# Side-chain changes in a nanobody designed against Rof

The target is Rof, a transcriptional antiterminator from Pleurocapsales. The site takes in its N-terminal loop, the helix that follows, and strands and loops toward the C-terminus. All structures and binding outcomes here come from computation, and none has been measured.

Target sequence: MSNYTPVSCELYDHLEAIATLKQECSLTYKQENGQWAKARGKIVDVYAADGADWCKLSDDTVIRLDQIEDFESN

Starting nanobody: EVQLQASGGGLVQAGGSLRLSCAASGSDFSIYSAAWYRQSPGKERELVAKSISGRIYYADSVKGRFTISNDAAKNTVDLQMNSLKPEDTAVYYCNAKVFSLSGLNIRIRSVWGQGTQVTVSS

Here is the predicted structure of the unmutated complex.
Amino acid sequence: MSNYTPVSCELYDHLEAIATLKQECSLTYKQENGQWAKARGKIVDVYAADGADWCKLSDDTVIRLDQIEDFESN
Amino acid sequence: EVQLQASGGGLVQAGGSLRLSCAASGSDFSIYSAAWYRQSPGKERELVAKSISGRIYYADSVKGRFTISNDAAKNTVDLQMNSLKPEDTAVYYCNAKVFSLSGLNIRIRSVWGQGTQVTVSS
Repeated sequence: MSNYTPVSCELYDHLEAIATLKQECSLTYKQENGQWAKARGKIVDVYAADGADWCKLSDDTVIRLDQIEDFESN
Repeated sequence: EVQLQASGGGLVQAGGSLRLSCAASGSDFSIYSAAWYRQSPGKERELVAKSISGRIYYADSVKGRFTISNDAAKNTVDLQMNSLKPEDTAVYYCNAKVFSLSGLNIRIRSVWGQGTQVTVSS
């Protein structure tokens, strides 16, 4: 099963690079309940599951990339 | 700076077809997710179709009738709507998630287009 395709090779590679470099990220995203939330932390994983692409923060928060409203890395 | 403009709405009889287009303009960005939403009077905006890196989701109410696609020649994300029903009447909005890179820094933003009215008469 090798049909996995990341959201964008360029974006995926850069997210993995900032995770490797342990850069701080700030983001605003929409939760499943429709409410906005903010998070700040370091990305520890980027992966595909359930027809979506996700990032996981160091506090175990998991965020769908297509639900991100605003994101910055330092 | 990224801007989106939705177009292609209009009045059509039930059973007819329309093609909506969402044109992206600006420089130094890449789109990684695009979506069409719709909103009827008195209701909340609902997702109709979404594309993220070629993975596509449709709302159950439009499955088999609507198709989301990219048009690279026009730099648009299109929604082909076939077998239209009066309940498809709504203002349709496009949304894109875009990213830009500056060295190792990443910026992601969500961008919305203006609405385009679709009216389906019986």

Residues are numbered sequentially along each chain, not by an antibody scheme. Every substitution is in the binder, whose recognition loops are CDR1, CDR2 and CDR3. Each mutant is made from and compared with the baseline, the best design so far.

1. Is Ser53 to Met, in CDR2, favourable or unfavourable for binding? Favourable, by prediction. Serine hydrogen-bonds to the backbone of Rof's Pro6 and Val7. Methionine gives that up and lies against Rof's Ser8, Tyr12, Asp53 and Leu65. Its long, flexible side chain probably fills a partly hydrophobic space that serine cannot. This mutant becomes the baseline.

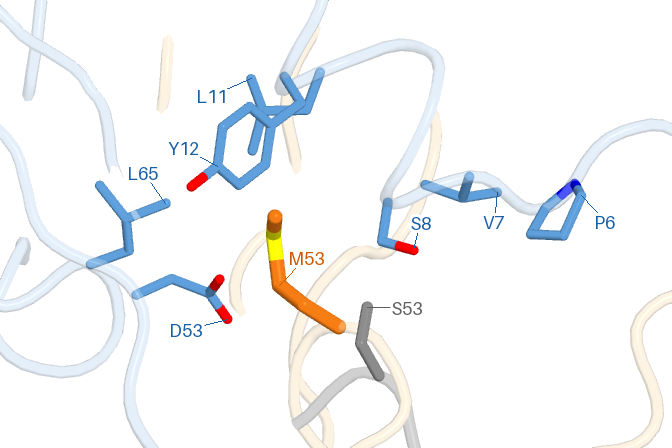
Ser53 to Met near Rof's Val7, Tyr12 and Leu65, with the old side chain gray, the new one orange and target residues blue. Each close-up shows one of several predicted models, with close polar atoms joined by dashes; the text follows the consensus of the predictions, so the two can differ.

2. How would you describe the impact of Ser110 to Thr, in CDR3? Negligible, the prediction suggests. Both residues pair backbone to backbone with Rof's Glu69. Threonine adds a hydrogen bond to the backbone of Rof's Ile68, while the binder's Lys97 loses its salt bridge to Glu69, so gain and loss may cancel. Ser110 stays.

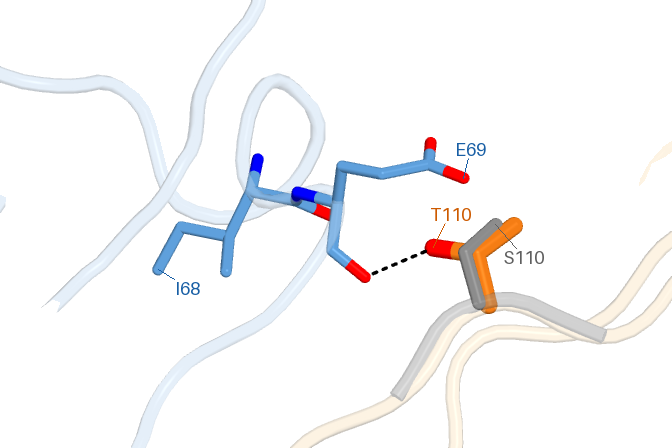
Ser110 to Thr beside Rof's Ile68 and Glu69.

3. Is the binder improved by Phe99 to Asn, in CDR3? It appears not; predicted binding worsens sharply. The phenylalanine rests on Rof's Val7, Glu10 and Leu11, whereas the mutant cannot be placed reliably. A small polar amide is probably a poor cover for this largely nonpolar patch. Phe99 stays.

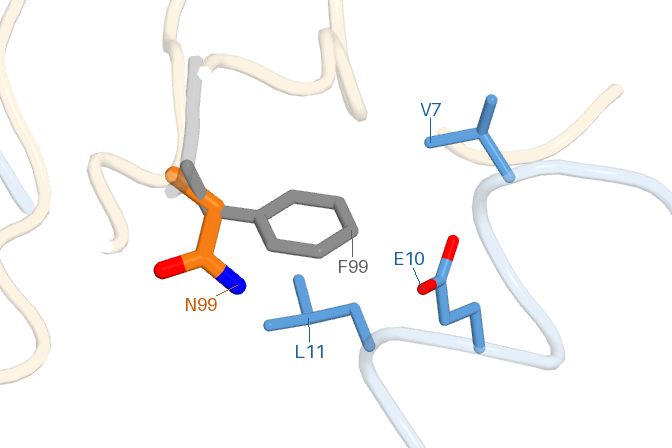
Phe99 to Asn, overlaid on the earlier pose, with Rof's Val7, Glu10 and Leu11.

4. How does a mutant with Ile31 to Leu in CDR1, plus Lys97 to Glu and Arg107 to Pro in CDR3, fare? It is predicted to fare far worse, and no dependable pose emerges. In the baseline, Ile31 only grazes Rof's Val7, while Lys97 and Arg107 form salt bridges with Rof's Glu69 and Asp70. Glutamate could be repelled by this acidic stretch, and proline could distort the binder's backbone, but the effects cannot be separated. None is kept.

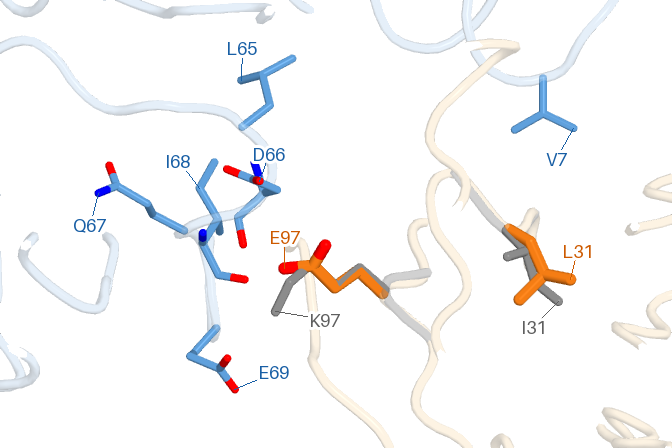
Lys97 to Glu and Ile31 to Leu, overlaid on the earlier pose, with Rof's Val7 and Leu65 through Glu69.

5. Does the binder gain or lose affinity with Lys97 to His, Leu104 to Thr and Arg107 to Tyr, all in CDR3? It gains predicted affinity. His97 hydrogen-bonds to the backbone of Rof's Asp66 as well as Ile68. Thr104 keeps leucine's contact with Rof's Leu21 and adds a hydrogen bond to Gln23, and Tyr107 lies against Rof's Glu72, as arginine did. The salt bridges to Glu69 and Asp70 vanish, so they seem dispensable in this combination. All three substitutions enter the baseline, with the credit shared.

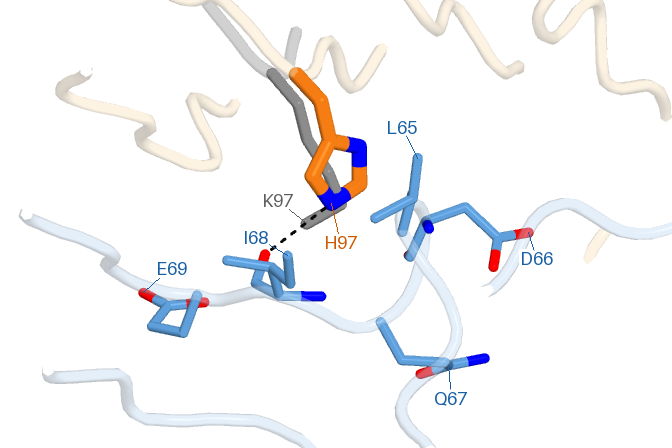
Lys97 to His beside Rof's Leu65 through Glu69.

6. Would reverting Met53 to Ser make a stronger or a weaker candidate? Weaker, as modelled. Serine hydrogen-bonds to Rof's Asp53 but surrenders methionine's packing with Ser8, Leu11 and Tyr12. This echoes the first mutant and suggests that filling the space matters more than a polar contact. Met53 stays.

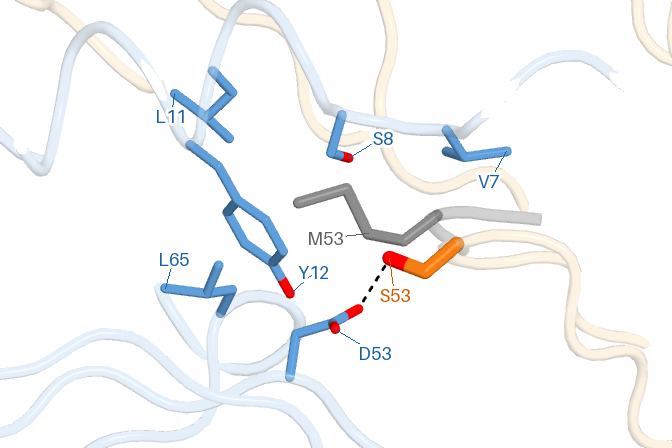
Met53 to Ser near Rof's Leu11, Tyr12 and Asp53.

7. Is Arg55 to Gln, in CDR2, favourable or unfavourable? It is computed to be unfavourable. Arginine leans on Rof's Ala52 and forms a salt bridge with Asp53, while the shorter, neutral glutamine merely brushes Rof's Gly51. Losing the charge pair is the likely cost, and Arg55 is retained.

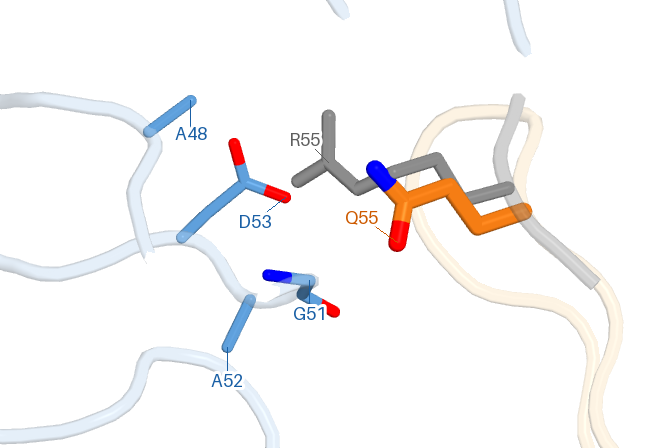
Arg55 to Gln near Rof's Gly51, Ala52 and Asp53.

8. What is the impact of Ile106 to Leu, in CDR3? Positive, most likely, going by the prediction. Both residues hydrogen-bond through their backbone to Rof's Ser73 and touch Leu15, Ile18 and Phe71. Leucine, which branches farther from the backbone, trades contact with Rof's His14 for Leu11. That may fit the hydrophobic groove between helix and strand better, although the binder's Thr104 loses its bond to Rof's Gln23. Leu106 joins the baseline.

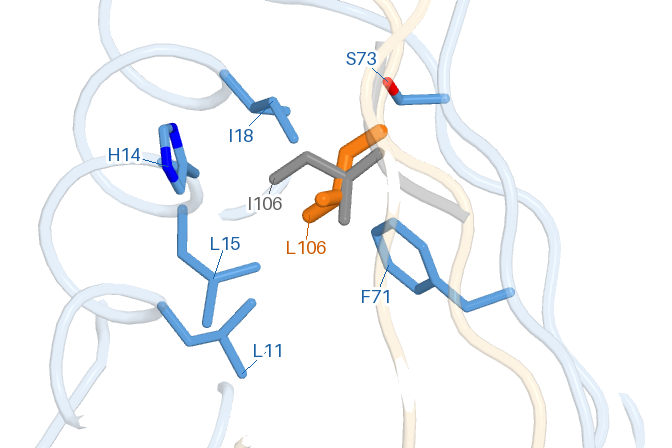
Ile106 to Leu among Rof's Leu11, Leu15, Ile18 and Phe71.

9. Is the binder improved by His97 to Lys, Leu106 to Val and Tyr107 to Arg? It appears not; modelled binding is much worse. The salt bridges to Rof's Glu69 and Asp70 return, but the hydrogen bond from position 97 to the backbone of Rof's Asp66 goes. The shorter Val106 touches Rof's His14 and no longer reaches Leu11 or Leu15. Restored charge pairs apparently cannot offset these losses, though no single cause is isolated. The baseline stands.

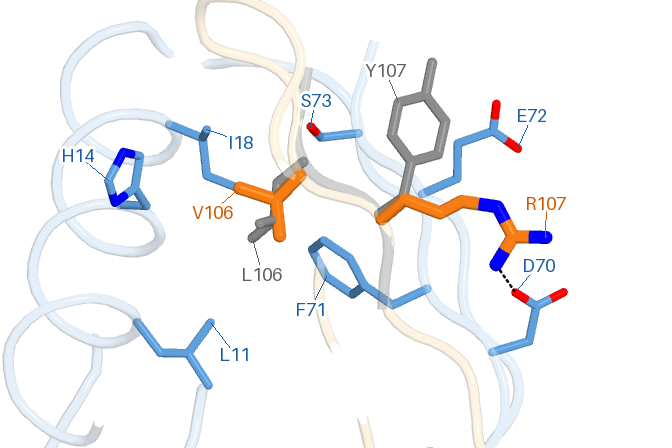
Leu106 to Val and Tyr107 to Arg near Rof's Leu11, Ile18, Asp70 and Phe71.

10. How does Phe29 to Lys, in CDR1, fare against the baseline? Far worse, according to the prediction. Phenylalanine packs against Rof's Tyr4, while lysine finds no lasting partner. Losing the aromatic contact may matter, and a charge here could also unsettle the loop's own packing. Phe29 stays.

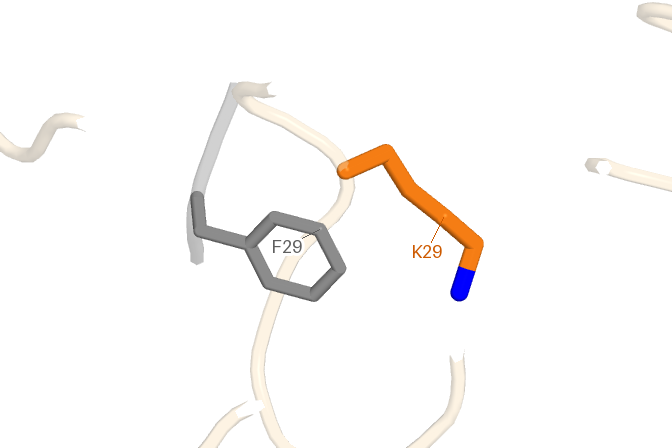
Phe29 to Lys, with the old binder overlaid on the new pose and no target residue near enough to draw.

11. Is affinity gained or lost with Gly26 to Ser in CDR1, plus Tyr107 to Phe and Ile108 to Tyr in CDR3? Predicted affinity falls steeply, and the mutant has no trustworthy pose. In the baseline, Gly26 makes no regular contact and Tyr107 rests on Rof's Glu72. Ile108 nestles against Rof's Ile68 and Phe71, pairing with the latter's backbone. A bulky tyrosine might crowd that spot, but the other substitutions could contribute. All are discarded.

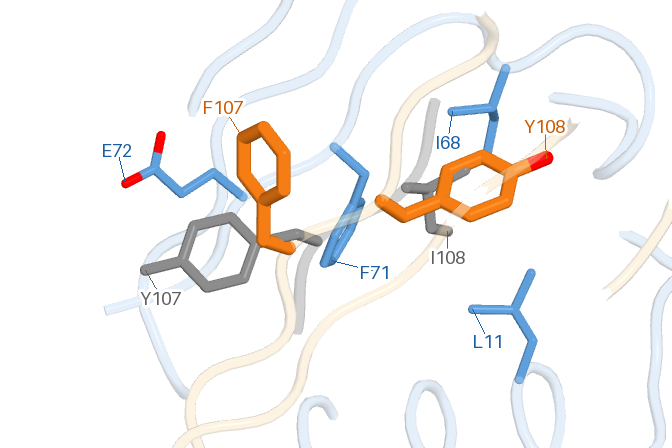
Ile108 to Tyr and Tyr107 to Phe near Rof's Ile68, Phe71 and Glu72.

12. Would Ile52 to Phe, in CDR2, make a stronger or a weaker candidate? Neither; it is predicted to be about equivalent. The ring keeps isoleucine's contact with Rof's Asp66 and also reaches Ala52, Asp53 and Leu65. Elsewhere, the binder's Ala24 and Thr104 lose touch with Rof's Tyr4 and Leu21, respectively. There seems to be room for bulk here without a net reward, and Ile52 stays.

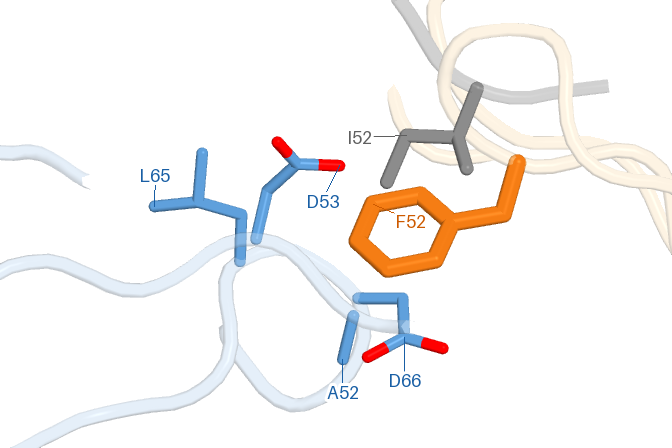
Ile52 to Phe beside Rof's Ala52, Asp53, Leu65 and Asp66.

13. Is Ser51 to Arg in CDR2, with Phe99 to Met and Leu101 to Tyr in CDR3, favourable or unfavourable? Unfavourable, as computed. Arg51 packs against Rof's Val7, which serine only skimmed, and Tyr101 adds a hydrogen bond to Rof's His14. However, Met99 keeps Rof's Leu11 but loses His14, and the binder's Leu106 slips off Rof's Leu15. Poorer coverage of the helix may outweigh the additions. None is carried forward.

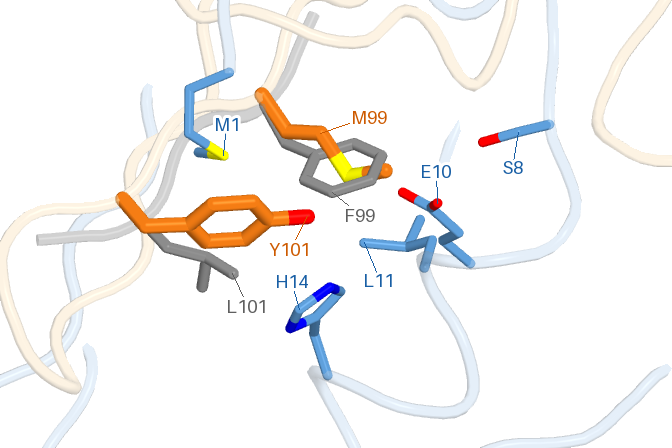
Phe99 to Met and Leu101 to Tyr near Rof's Glu10, Leu11 and His14.

14. How would you describe the combined impact of Arg55 to Tyr, Phe99 to Leu and Tyr107 to Arg? Strongly negative, in the model. Tyr55 touches Rof's Gly51 but cannot replace the salt bridge to Asp53. Leu99 still meets Rof's Leu11 and His14, and Arg107 meets Glu72 without bridging to Asp70. The binder's Tyr32 also leaves Rof's Leu65 for the backbone of Ile68. The lost charge pair is plausibly one cause among several, and the baseline is unchanged.

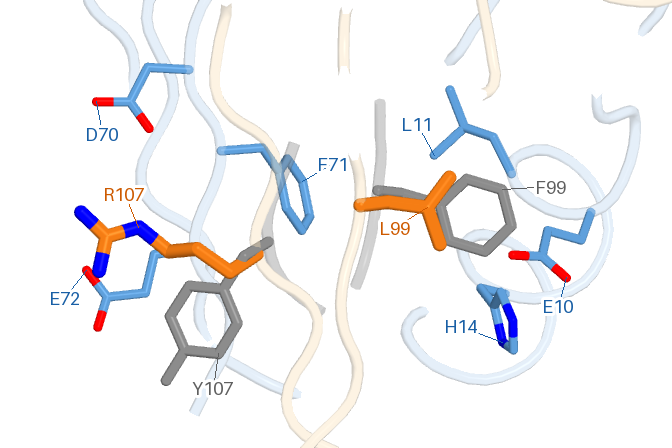
Phe99 to Leu and Tyr107 to Arg near Rof's Leu11, His14, Asp70 and Glu72.

15. Is the binder improved by Gly54 to Glu and Arg55 to Met in CDR2, with Leu101 to Pro in CDR3? It appears not; predicted binding worsens greatly. Gly54 had just touched Rof's Cys9 and Arg55 had paired with Asp53, but neither replacement holds a contact. Pro101 stays against Rof's His14, yet the pose shifts and the binder's Met53 leaves Rof's Tyr12. Making CDR2 more negative beside an acidic residue may contribute. These substitutions are dropped.

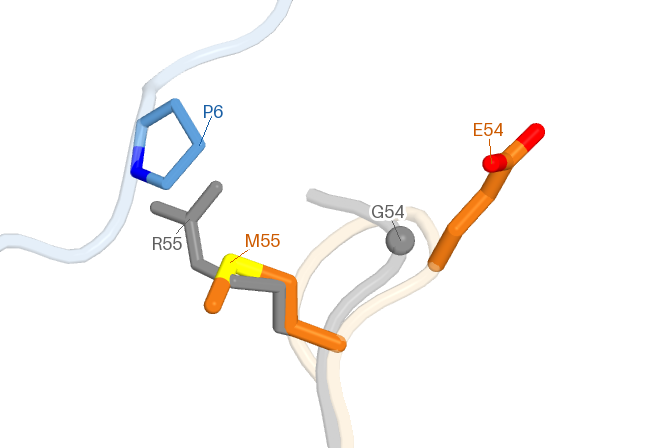
Arg55 to Met and Gly54 to Glu near Rof's Pro6, with the old binder overlaid on the new pose.

16. How does Phe99 to Leu fare on its own? It is predicted to fare worse. Leucine touches Rof's Leu11 and His14, just as phenylalanine does, while the binder's Ala24 and Ile31 lose contact with Rof's Tyr4. Local contacts do not explain the result, though a broad, flat ring may seat the binder better. Phe99 is retained.

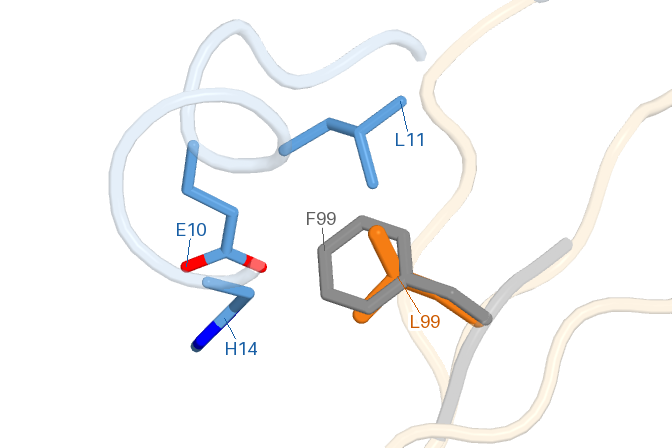
Phe99 to Leu beside Rof's Glu10, Leu11 and His14.

17. Does Ser30 to Thr, in CDR1, gain or lose affinity? It loses a great deal of predicted affinity. Neither residue holds a contact with Rof, so there is no direct explanation. The binder's Tyr32 loses its packing with Rof's Leu65, and Met53 its packing with Rof's Leu11, hinting that the added branch alters how the loops sit. Ser30 stays.

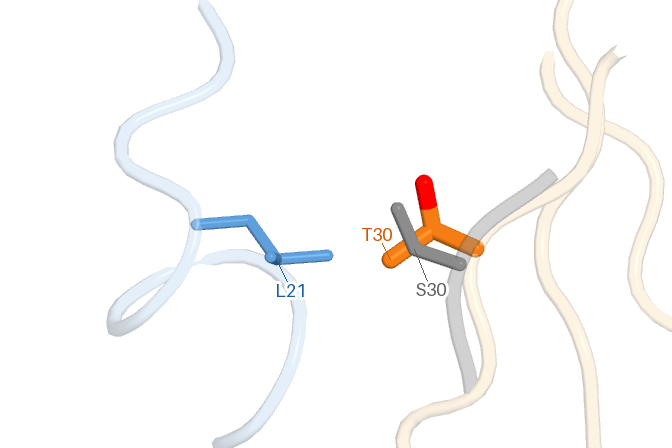
Ser30 to Thr with Rof's Leu21, the old binder overlaid on the new pose.

The best design overall is mutant 8, which carries Ser53 to Met, Lys97 to His, Leu104 to Thr, Ile106 to Leu and Arg107 to Tyr. It is predicted to bind far better than the starting nanobody, and its interface is modelled with confidence.

Final nanobody: EVQLQASGGGLVQAGGSLRLSCAASGSDFSIYSAAWYRQSPGKERELVAKSIMGRIYYADSVKGRFTISNDAAKNTVDLQMNSLKPEDTAVYYCNAHVFSLSGTNLYIRSVWGQGTQVTVSS

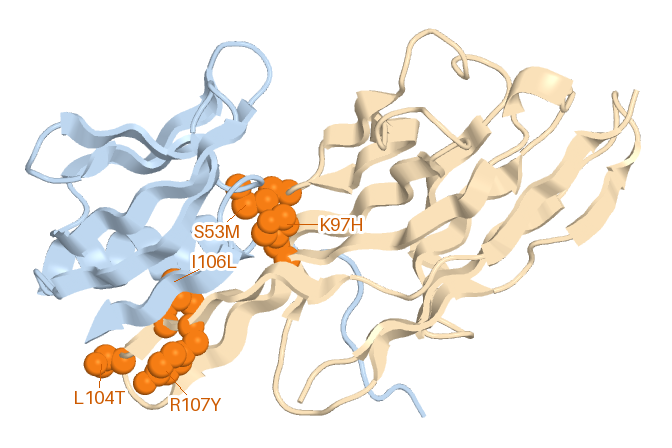
The final complex, with Rof pale blue, the binder pale orange and side chains that differ from the start as orange spheres.

What does Rof want from a binder? The predictions favour well-fitted nonpolar side chains along its helix: Met53 against Rof's Leu11 and Tyr12, Phe99 over Leu11 and His14, and Leu106 among Leu11, Leu15, Ile18 and Phe71. Beside these, the binder's Leu106, Ile108 and Ser110 pair backbone to backbone with Rof's Ser73, Phe71 and Glu69, and Phe29 covers Rof's Tyr4.

Charge seems useful only in particular places. The predictions favour Arg55 opposite Rof's Asp53, but prefer His97, Thr104 and Tyr107 as a set, despite the salt bridges this sacrifices. They argue against serine at binder position 53, smaller or polar replacements for Phe99, loss of Arg55, lysine at 29 and even threonine at 30. Valine at 106, glutamate at 97, tyrosine at 108 and prolines in CDR3 also warrant caution, although each appears only alongside other substitutions.